Scientist: How does a nanobody grip a patch where strands meet a helix, with greasy side chains, charges and backbone polar groups all mixed together? The target is a DUF4911 domain-containing protein from Desulfobulbaceae.

Its sequence is: MTNHALVEWYLCIRPEKISWLRFILEGYDGLALLSTVSAPTGLVRMQTLECRFMETMRLLEALAGDLSPYRREA

The starting nanobody is: EVQLQASGGGFVQPGGSLRLSCAASGATSSNKSIGWFRQAPGKEREFVSAIMEGRLVIHYYADSVKGRFTISRDNSKNTVYLQMNSLRAEDTATYYCAWVRWDGPRVVADYWGQGTQVTVSS

Backbone model:
Amino acid sequence: MTNHALVEWYLCIRPEKISWLRFILEGYDGLALLSTVSAPTGLVRMQTLECRFMETMRLLEALAGDLSPYRREA
Amino acid sequence: EVQLQASGGGFVQPGGSLRLSCAASGATSSNKSIGWFRQAPGKEREFVSAIMEGRLVIHYYADSVKGRFTISRDNSKNTVYLQMNSLRAEDTATYYCAWVRWDGPRVVADYWGQGTQVTVSS
Repeated sequence: MTNHALVEWYLCIRPEKISWLRFILEGYDGLALLSTVSAPTGLVRMQTLECRFMETMRLLEALAGDLSPYRREA
Repeated sequence: EVQLQASGGGFVQPGGSLRLSCAASGATSSNKSIGWFRQAPGKEREFVSAIMEGRLVIHYYADSVKGRFTISRDNSKNTVYLQMNSLRAEDTATYYCAWVRWDGPRVVADYWGQGTQVTVSS
């Protein structure tokens, strides 16, 4: 399992951005899998291969302004 | 130095619930990642859960607690909670909160404050 281990974690994003994020991830050909945990609250589960975790984090950082349900940070 | 205080432990029967609190002081708590670790007697400390702060907020859990424990932070961001439901005997441990960071896909802690004891026993 170590060679193909999945890292599983959770995000809270704007509910209206769930399908957009899923679409973006599908365009990156298996970078991460997104499952909706609670659509009304925007809670999603992410699964990424360990070897691609940092790549996935960099992508999410780039999208954070569009995804974050919280106040914009300065 | 010890800027995090864990509290809320106690004795509970299997299947019960507890909510642990980790109080953080100062402005550094508002944008800092905080995690929970636990240590049972004779065992190594193990990761339980973390709230990873950044432009997005990530909640992360050890496999052994997924679906039973929920990490959250209050609106003031001074306190992080660990809601522990469906407790089992194997959850018995001293629980610690710590400042954490990513180390690749792993969560690592830089410092451990005093812990709070959770005992699950019939």

Colleague: Any polar group it buries needs a partner, and any hydrophobic surface needs a matching shape. All structures and outcomes here are computed, with binding judged by a predicted interface score and no experiment. Numbering runs sequentially along each chain, without an antibody scheme.

Scientist: The first mutant combines binder edits I58L in CDR2 and P105R in CDR3. How does it fare?

Colleague: The modelled interface deteriorates sharply. Originally, I58 lies against the target's W9 and M57, and P105 against its E50 and F53. The mutant cannot be placed reliably, so there are no new contacts to read, and neither edit can be blamed alone. The start remains the working design.

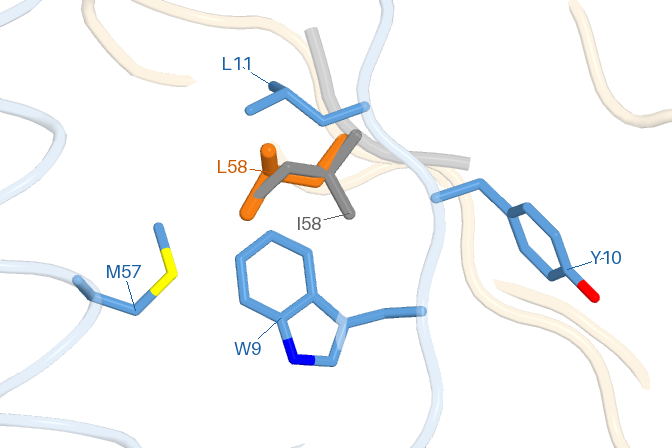
Binder edit I58L near target W9, Y10, L11 and M57, with the old side chain gray, the new one orange and target residues blue. Here and below, any dashes link polar atoms that lie close in one sampled model; a bond that most other predictions lack is treated as absent in the text.

Scientist: What about R55N with L56A, both in CDR2?

Colleague: That pair is predicted to be strongly deleterious, so it is dropped. R55 hydrogen-bonds to the backbone of target E61 and leans on E61 and A64. L56 nestles among target L11, L60, A64, L67 and S68. With both side chains shortened, no dependable binding arrangement emerges.

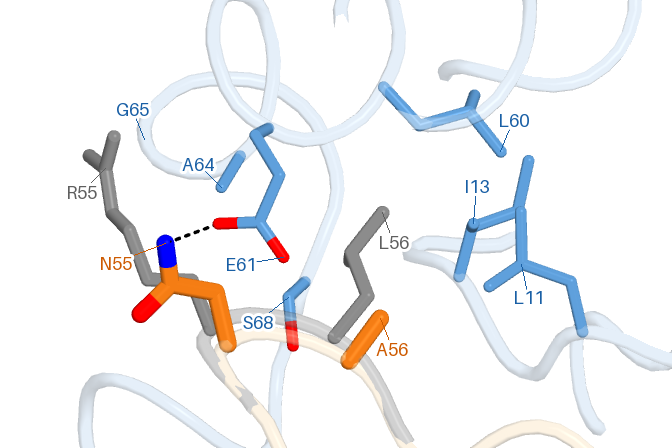
Binder edits R55N and L56A near target L11, L60, E61, A64 and S68.

Scientist: And L56A alone?

Colleague: It also underperforms badly in silico, again without a trustworthy placement. Alanine's methyl cannot reach as far as leucine does into the mostly hydrophobic pocket between the target's strand and helix. I infer that filling this pocket anchors the nanobody. L56 stays.

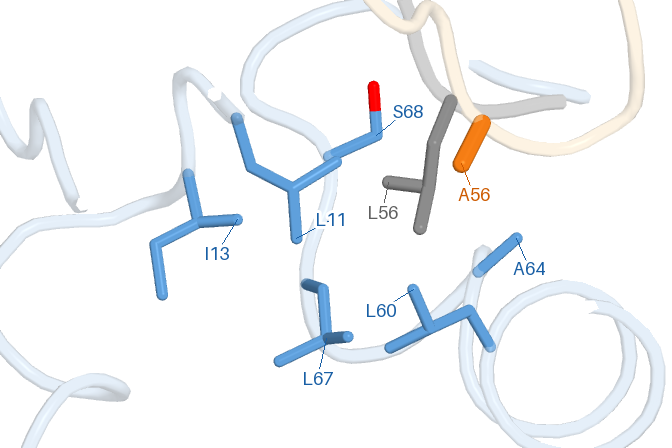
Binder edit L56A near target L11, L60, A64, L67 and S68.

Scientist: What does N31D do in CDR1?

Colleague: It is predicted to be neutral. Neither asparagine nor aspartate makes a lasting contact with the target, so the added charge seems to have little to act on. The working design is unchanged.

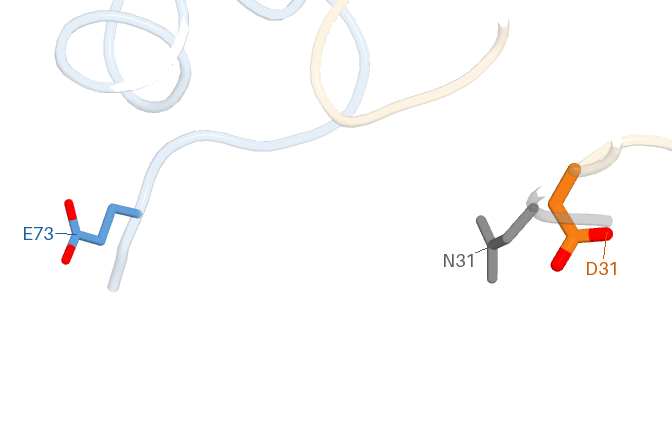
Binder edit N31D, shown with target E73.

Scientist: Back in CDR2, how about H59F?

Colleague: The modelled interface improves. H59 forms a backbone-to-backbone hydrogen bond with target Y10, as neighbouring strands do in a sheet. F59 keeps it and also lays its ring against Y10. The less polar ring probably suits that aromatic neighbour, although binder V57 loses its contact with target Y70. H59F enters the working design.

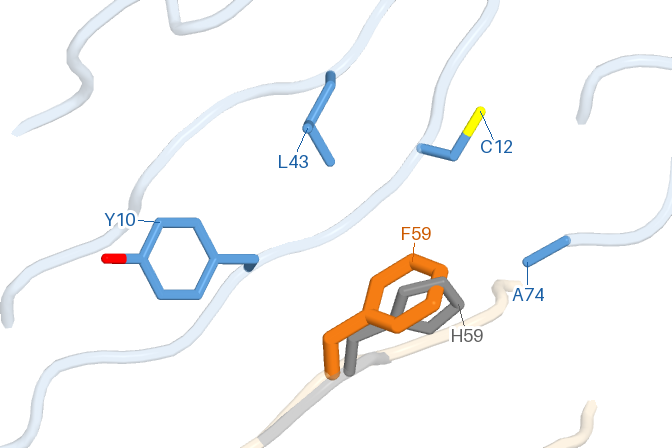
Binder edit H59F near target Y10, C12 and L43.

Scientist: On that background, what happens with P105G?

Colleague: It is inferior by the score. In the working design, the proline ring rests on target F53, whereas glycine only grazes target V7, E50 and F53. Losing that nonpolar contact could explain it, as could a more flexible CDR3. Proline stays.

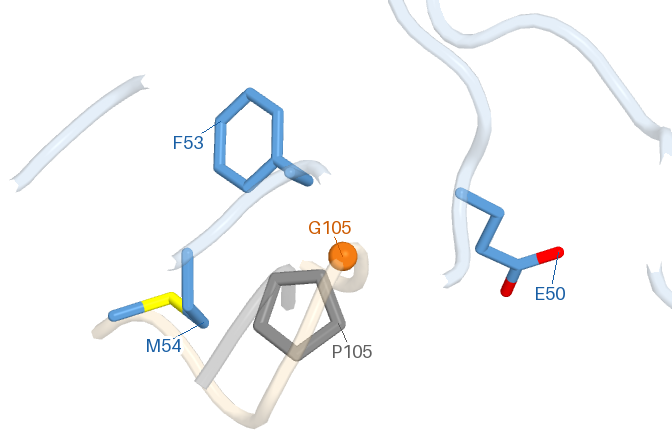
Binder edit P105G near target E50, F53 and M54.

Scientist: And P105K?

Colleague: That underperforms in silico and is set aside. Lysine gives up the contact with target F53 and finds no stable partner, even with the target's acidic E50 in the area. Binder Y60 also comes away from target E8. A long, charged chain seems a poor substitute for a compact ring here.

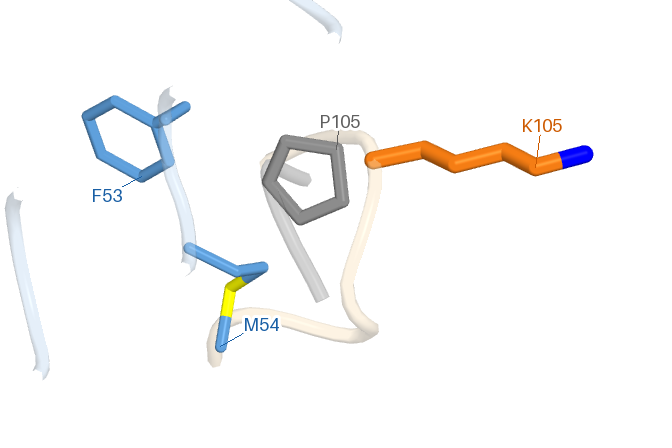
Binder edit P105K near target F53 and M54.

Scientist: How do I58L and P105R fare now that F59 is present?

Colleague: They are predicted to be deleterious, though this time the complex can be read. L58 still meets target W9 and M57 and adds L11. R105 trades target F53 for a salt bridge with E50, and binder Y60 again loses target E8. The new contacts evidently fail to offset the costs, but I can't divide those between the edits. Neither is kept.

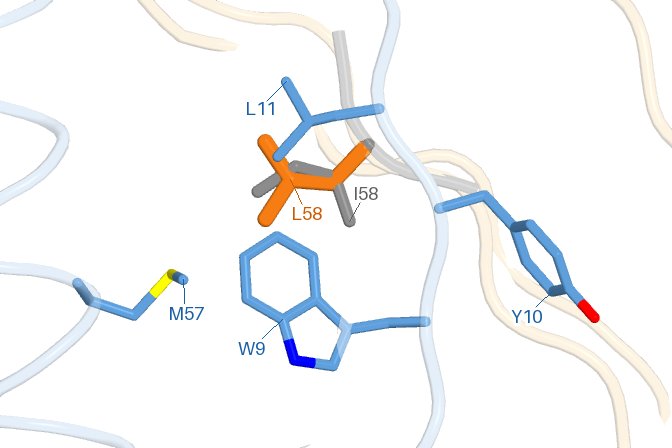
Binder edit I58L near target W9, Y10, L11 and M57.

Scientist: What about V57I in CDR2 with G104F in CDR3?

Colleague: This mutant outperforms the working design in silico, and both edits carry forward. V57 only skims target Y10, L11 and C12, while I57 makes a backbone-to-backbone hydrogen bond with C12 and touches Y70. G104 hardly reaches target F53 and M54, while F104 covers both, along with E50.

Binder L56 gains contact with target L11, though binder P105 loses F53 and Y60 loses E8. Longer strand pairing and more buried hydrophobic surface are both plausible causes, and this mutant doesn't separate them.

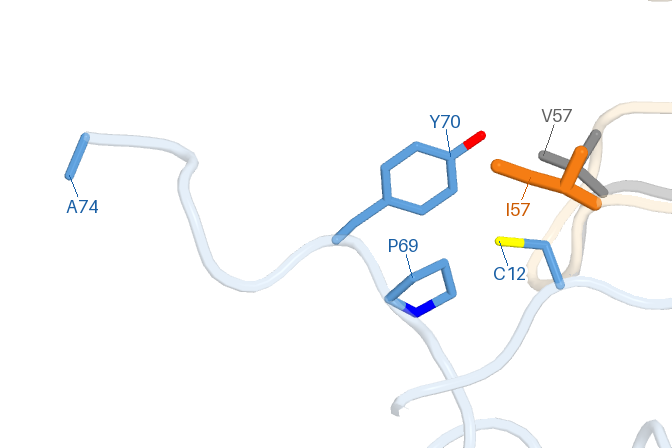
Binder edit V57I near target C12, P69 and Y70.

Scientist: What follows from the binder edits L56Q and P105S?

Colleague: The modelled interface deteriorates severely, with no credible docking arrangement, so both are rejected. L56 sits among target L11, L60, A64 and L67, where glutamine would bring a polar amide into nonpolar surroundings. P105 by now only brushes target E50. That makes L56Q my main suspect, though serine could also alter the loop.

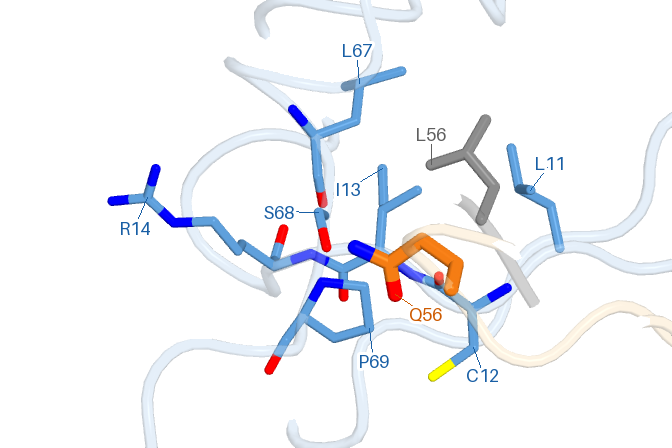
Binder edit L56Q, overlaid on the earlier design's pose, near target L11, C12, L67 and S68.

Scientist: And E53D, in the binder's CDR2?

Colleague: It is far inferior by the score. E53 hydrogen-bonds to target Y70, which D53 scarcely reaches, and binder R55 loses a backbone hydrogen bond to target S68. Aspartate has the same charge but is one methylene shorter, so reach appears to be what matters. Glutamate stays.

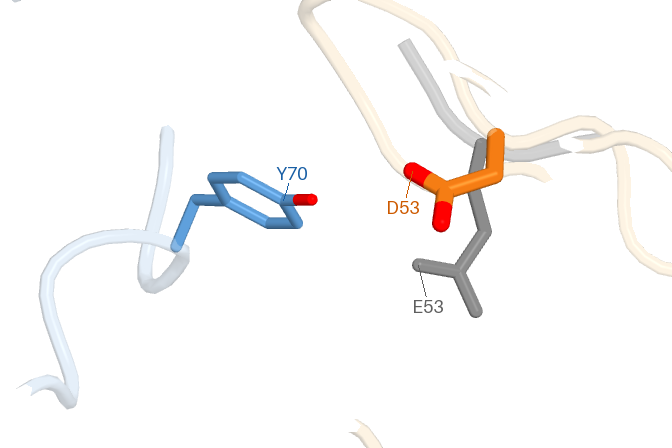
Binder edit E53D beside target Y70.

Scientist: Suppose the binder takes I58L together with F59W?

Colleague: That combination is predicted to be highly deleterious and is discarded. L58 touches target W9 and M57 just as isoleucine does. W59 retains the backbone bond to target Y10 and the contacts F59 has with Y10 and L43, while adding L11 and C12. The contacts don't explain the drop. Tryptophan might be too bulky, or leucine less suited to a strand, but neither edit appears alone.

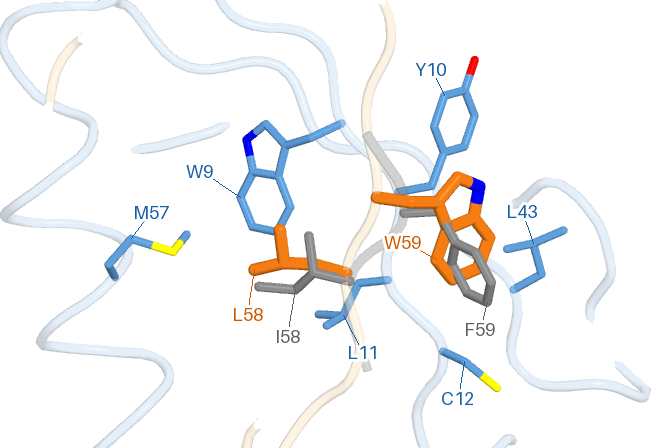
Binder edits F59W and I58L near target W9, Y10, L11, C12, L43 and M57.

Scientist: How does the binder respond to I57L?

Colleague: The mutant underperforms in silico. Both isomers make the backbone bond with target C12, but leucine settles against C12 and lets go of Y70. Isoleucine branches closer to the backbone, which may direct it toward that tyrosine and favor an extended chain. I57 remains.

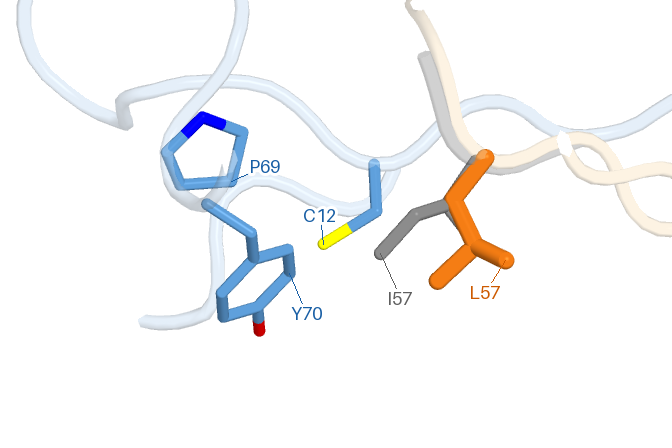
Binder edit I57L near target C12, P69 and Y70.

Scientist: What about L56G?

Colleague: The modelled interface deteriorates drastically, and the nanobody's position becomes uncertain. Glycine offers no side chain to target L11, L60, A64 and L67, and it loosens the backbone. Together with the alanine and glutamine mutants, this suggests the pocket needs a sizeable hydrophobic occupant. Leucine is retained.

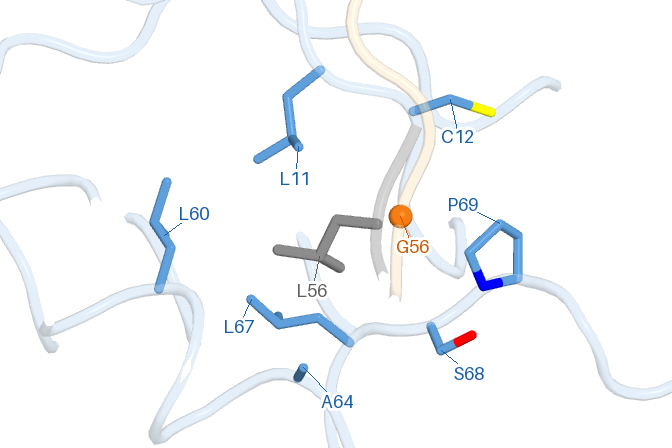
Binder edit L56G, overlaid on the earlier design's pose, near target L11, L60, A64 and L67.

Scientist: And R55N without any other edit?

Colleague: It is inferior by the score, so arginine stays. R55 hydrogen-bonds to the backbone of target E61, lies along A64 and makes a backbone hydrogen bond with S68. N55 has only glancing contact with A64 and S68, presumably because it is too short to span that stretch of helix. Binder K66 gains contact with target E8, which doesn't compensate.

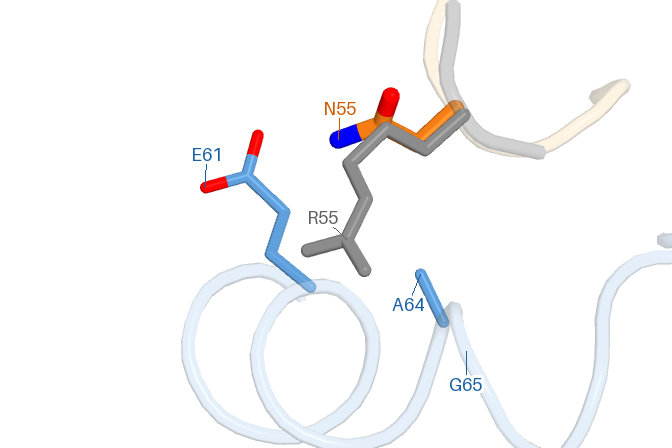
Binder edit R55N near target E61, A64 and G65.

Scientist: What if F59H and F104G restore those starting residues?

Colleague: The mutant underperforms by a wide margin in silico. H59 keeps the backbone bond with target Y10, but its side chain leaves Y10 and L43 for C12. G104 gives up the cover over target E50, F53 and M54, although binder P105 returns to F53. The phenylalanines seem valuable as a pair, and both stay, but the share due to F104 is unresolved.

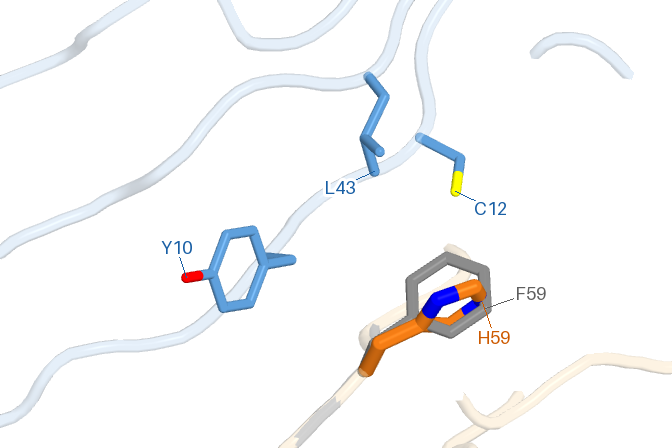
Binder edit F59H near target Y10, C12 and L43.

Scientist: How does M52F in CDR2 fare?

Colleague: It is predicted to be beneficial and joins the working design. Neither methionine nor phenylalanine makes a persistent target contact there. The gains come elsewhere: binder I57 now lies against target C12 and P69, and binder W102 against target W9. The ring may brace the binding loops from within the nanobody, though that is only an inference.

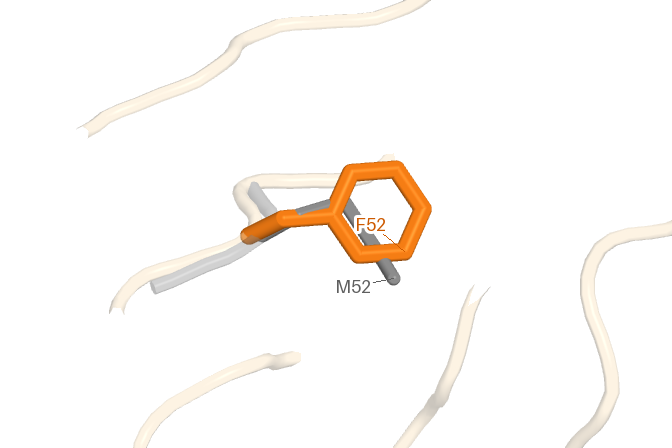
Binder edit M52F, with no target residue close enough to be drawn.

Scientist: Which design comes out best overall?

Colleague: That last mutant, carrying M52F, V57I, H59F and G104F. It is far superior to the start by the score, and its interface is predicted with confidence, though real binding remains unknown.

Its sequence is: EVQLQASGGGFVQPGGSLRLSCAASGATSSNKSIGWFRQAPGKEREFVSAIFEGRLIIFYYADSVKGRFTISRDNSKNTVYLQMNSLRAEDTATYYCAWVRWDFPRVVADYWGQGTQVTVSS

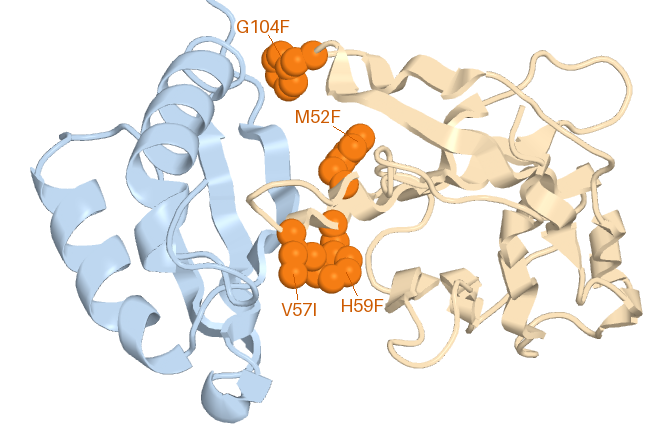
The whole final complex, with the target pale blue, the binder pale orange and side chains that differ from the start as orange spheres.

Scientist: So what does this target want from a binder?

Colleague: The predictions favor a CDR2 that pairs backbone to backbone with target Y10 and C12 and carries well-fitted hydrophobic side chains. On the binder, that means leucine at 56 for the pocket by target L11, L60 and A64, isoleucine at 57 toward target P69 and Y70, and phenylalanine at 59 against target Y10 and L43. Binder I58 covers target W9 and M57, and every mutant with leucine there does worse, though always alongside another edit.

They also favor long polar side chains at the rim, with binder E53 reaching target Y70 and binder R55 reaching the backbone of target E61. In CDR3, the aromatic W102 and F104 cover target F53 and its surroundings, while binder F52 seems to help indirectly. Framework residues Y60, Y61 and K66 add contacts with target V7, Y10 and E8, respectively, but none is edited here.

On the same predicted evidence, avoid small or polar residues at binder position 56, shorter ones at 53 or 55, and glycine or a positive charge in place of P105 where it covers target F53. An extra contact or salt bridge is not enough by itself to make the modelled interface better.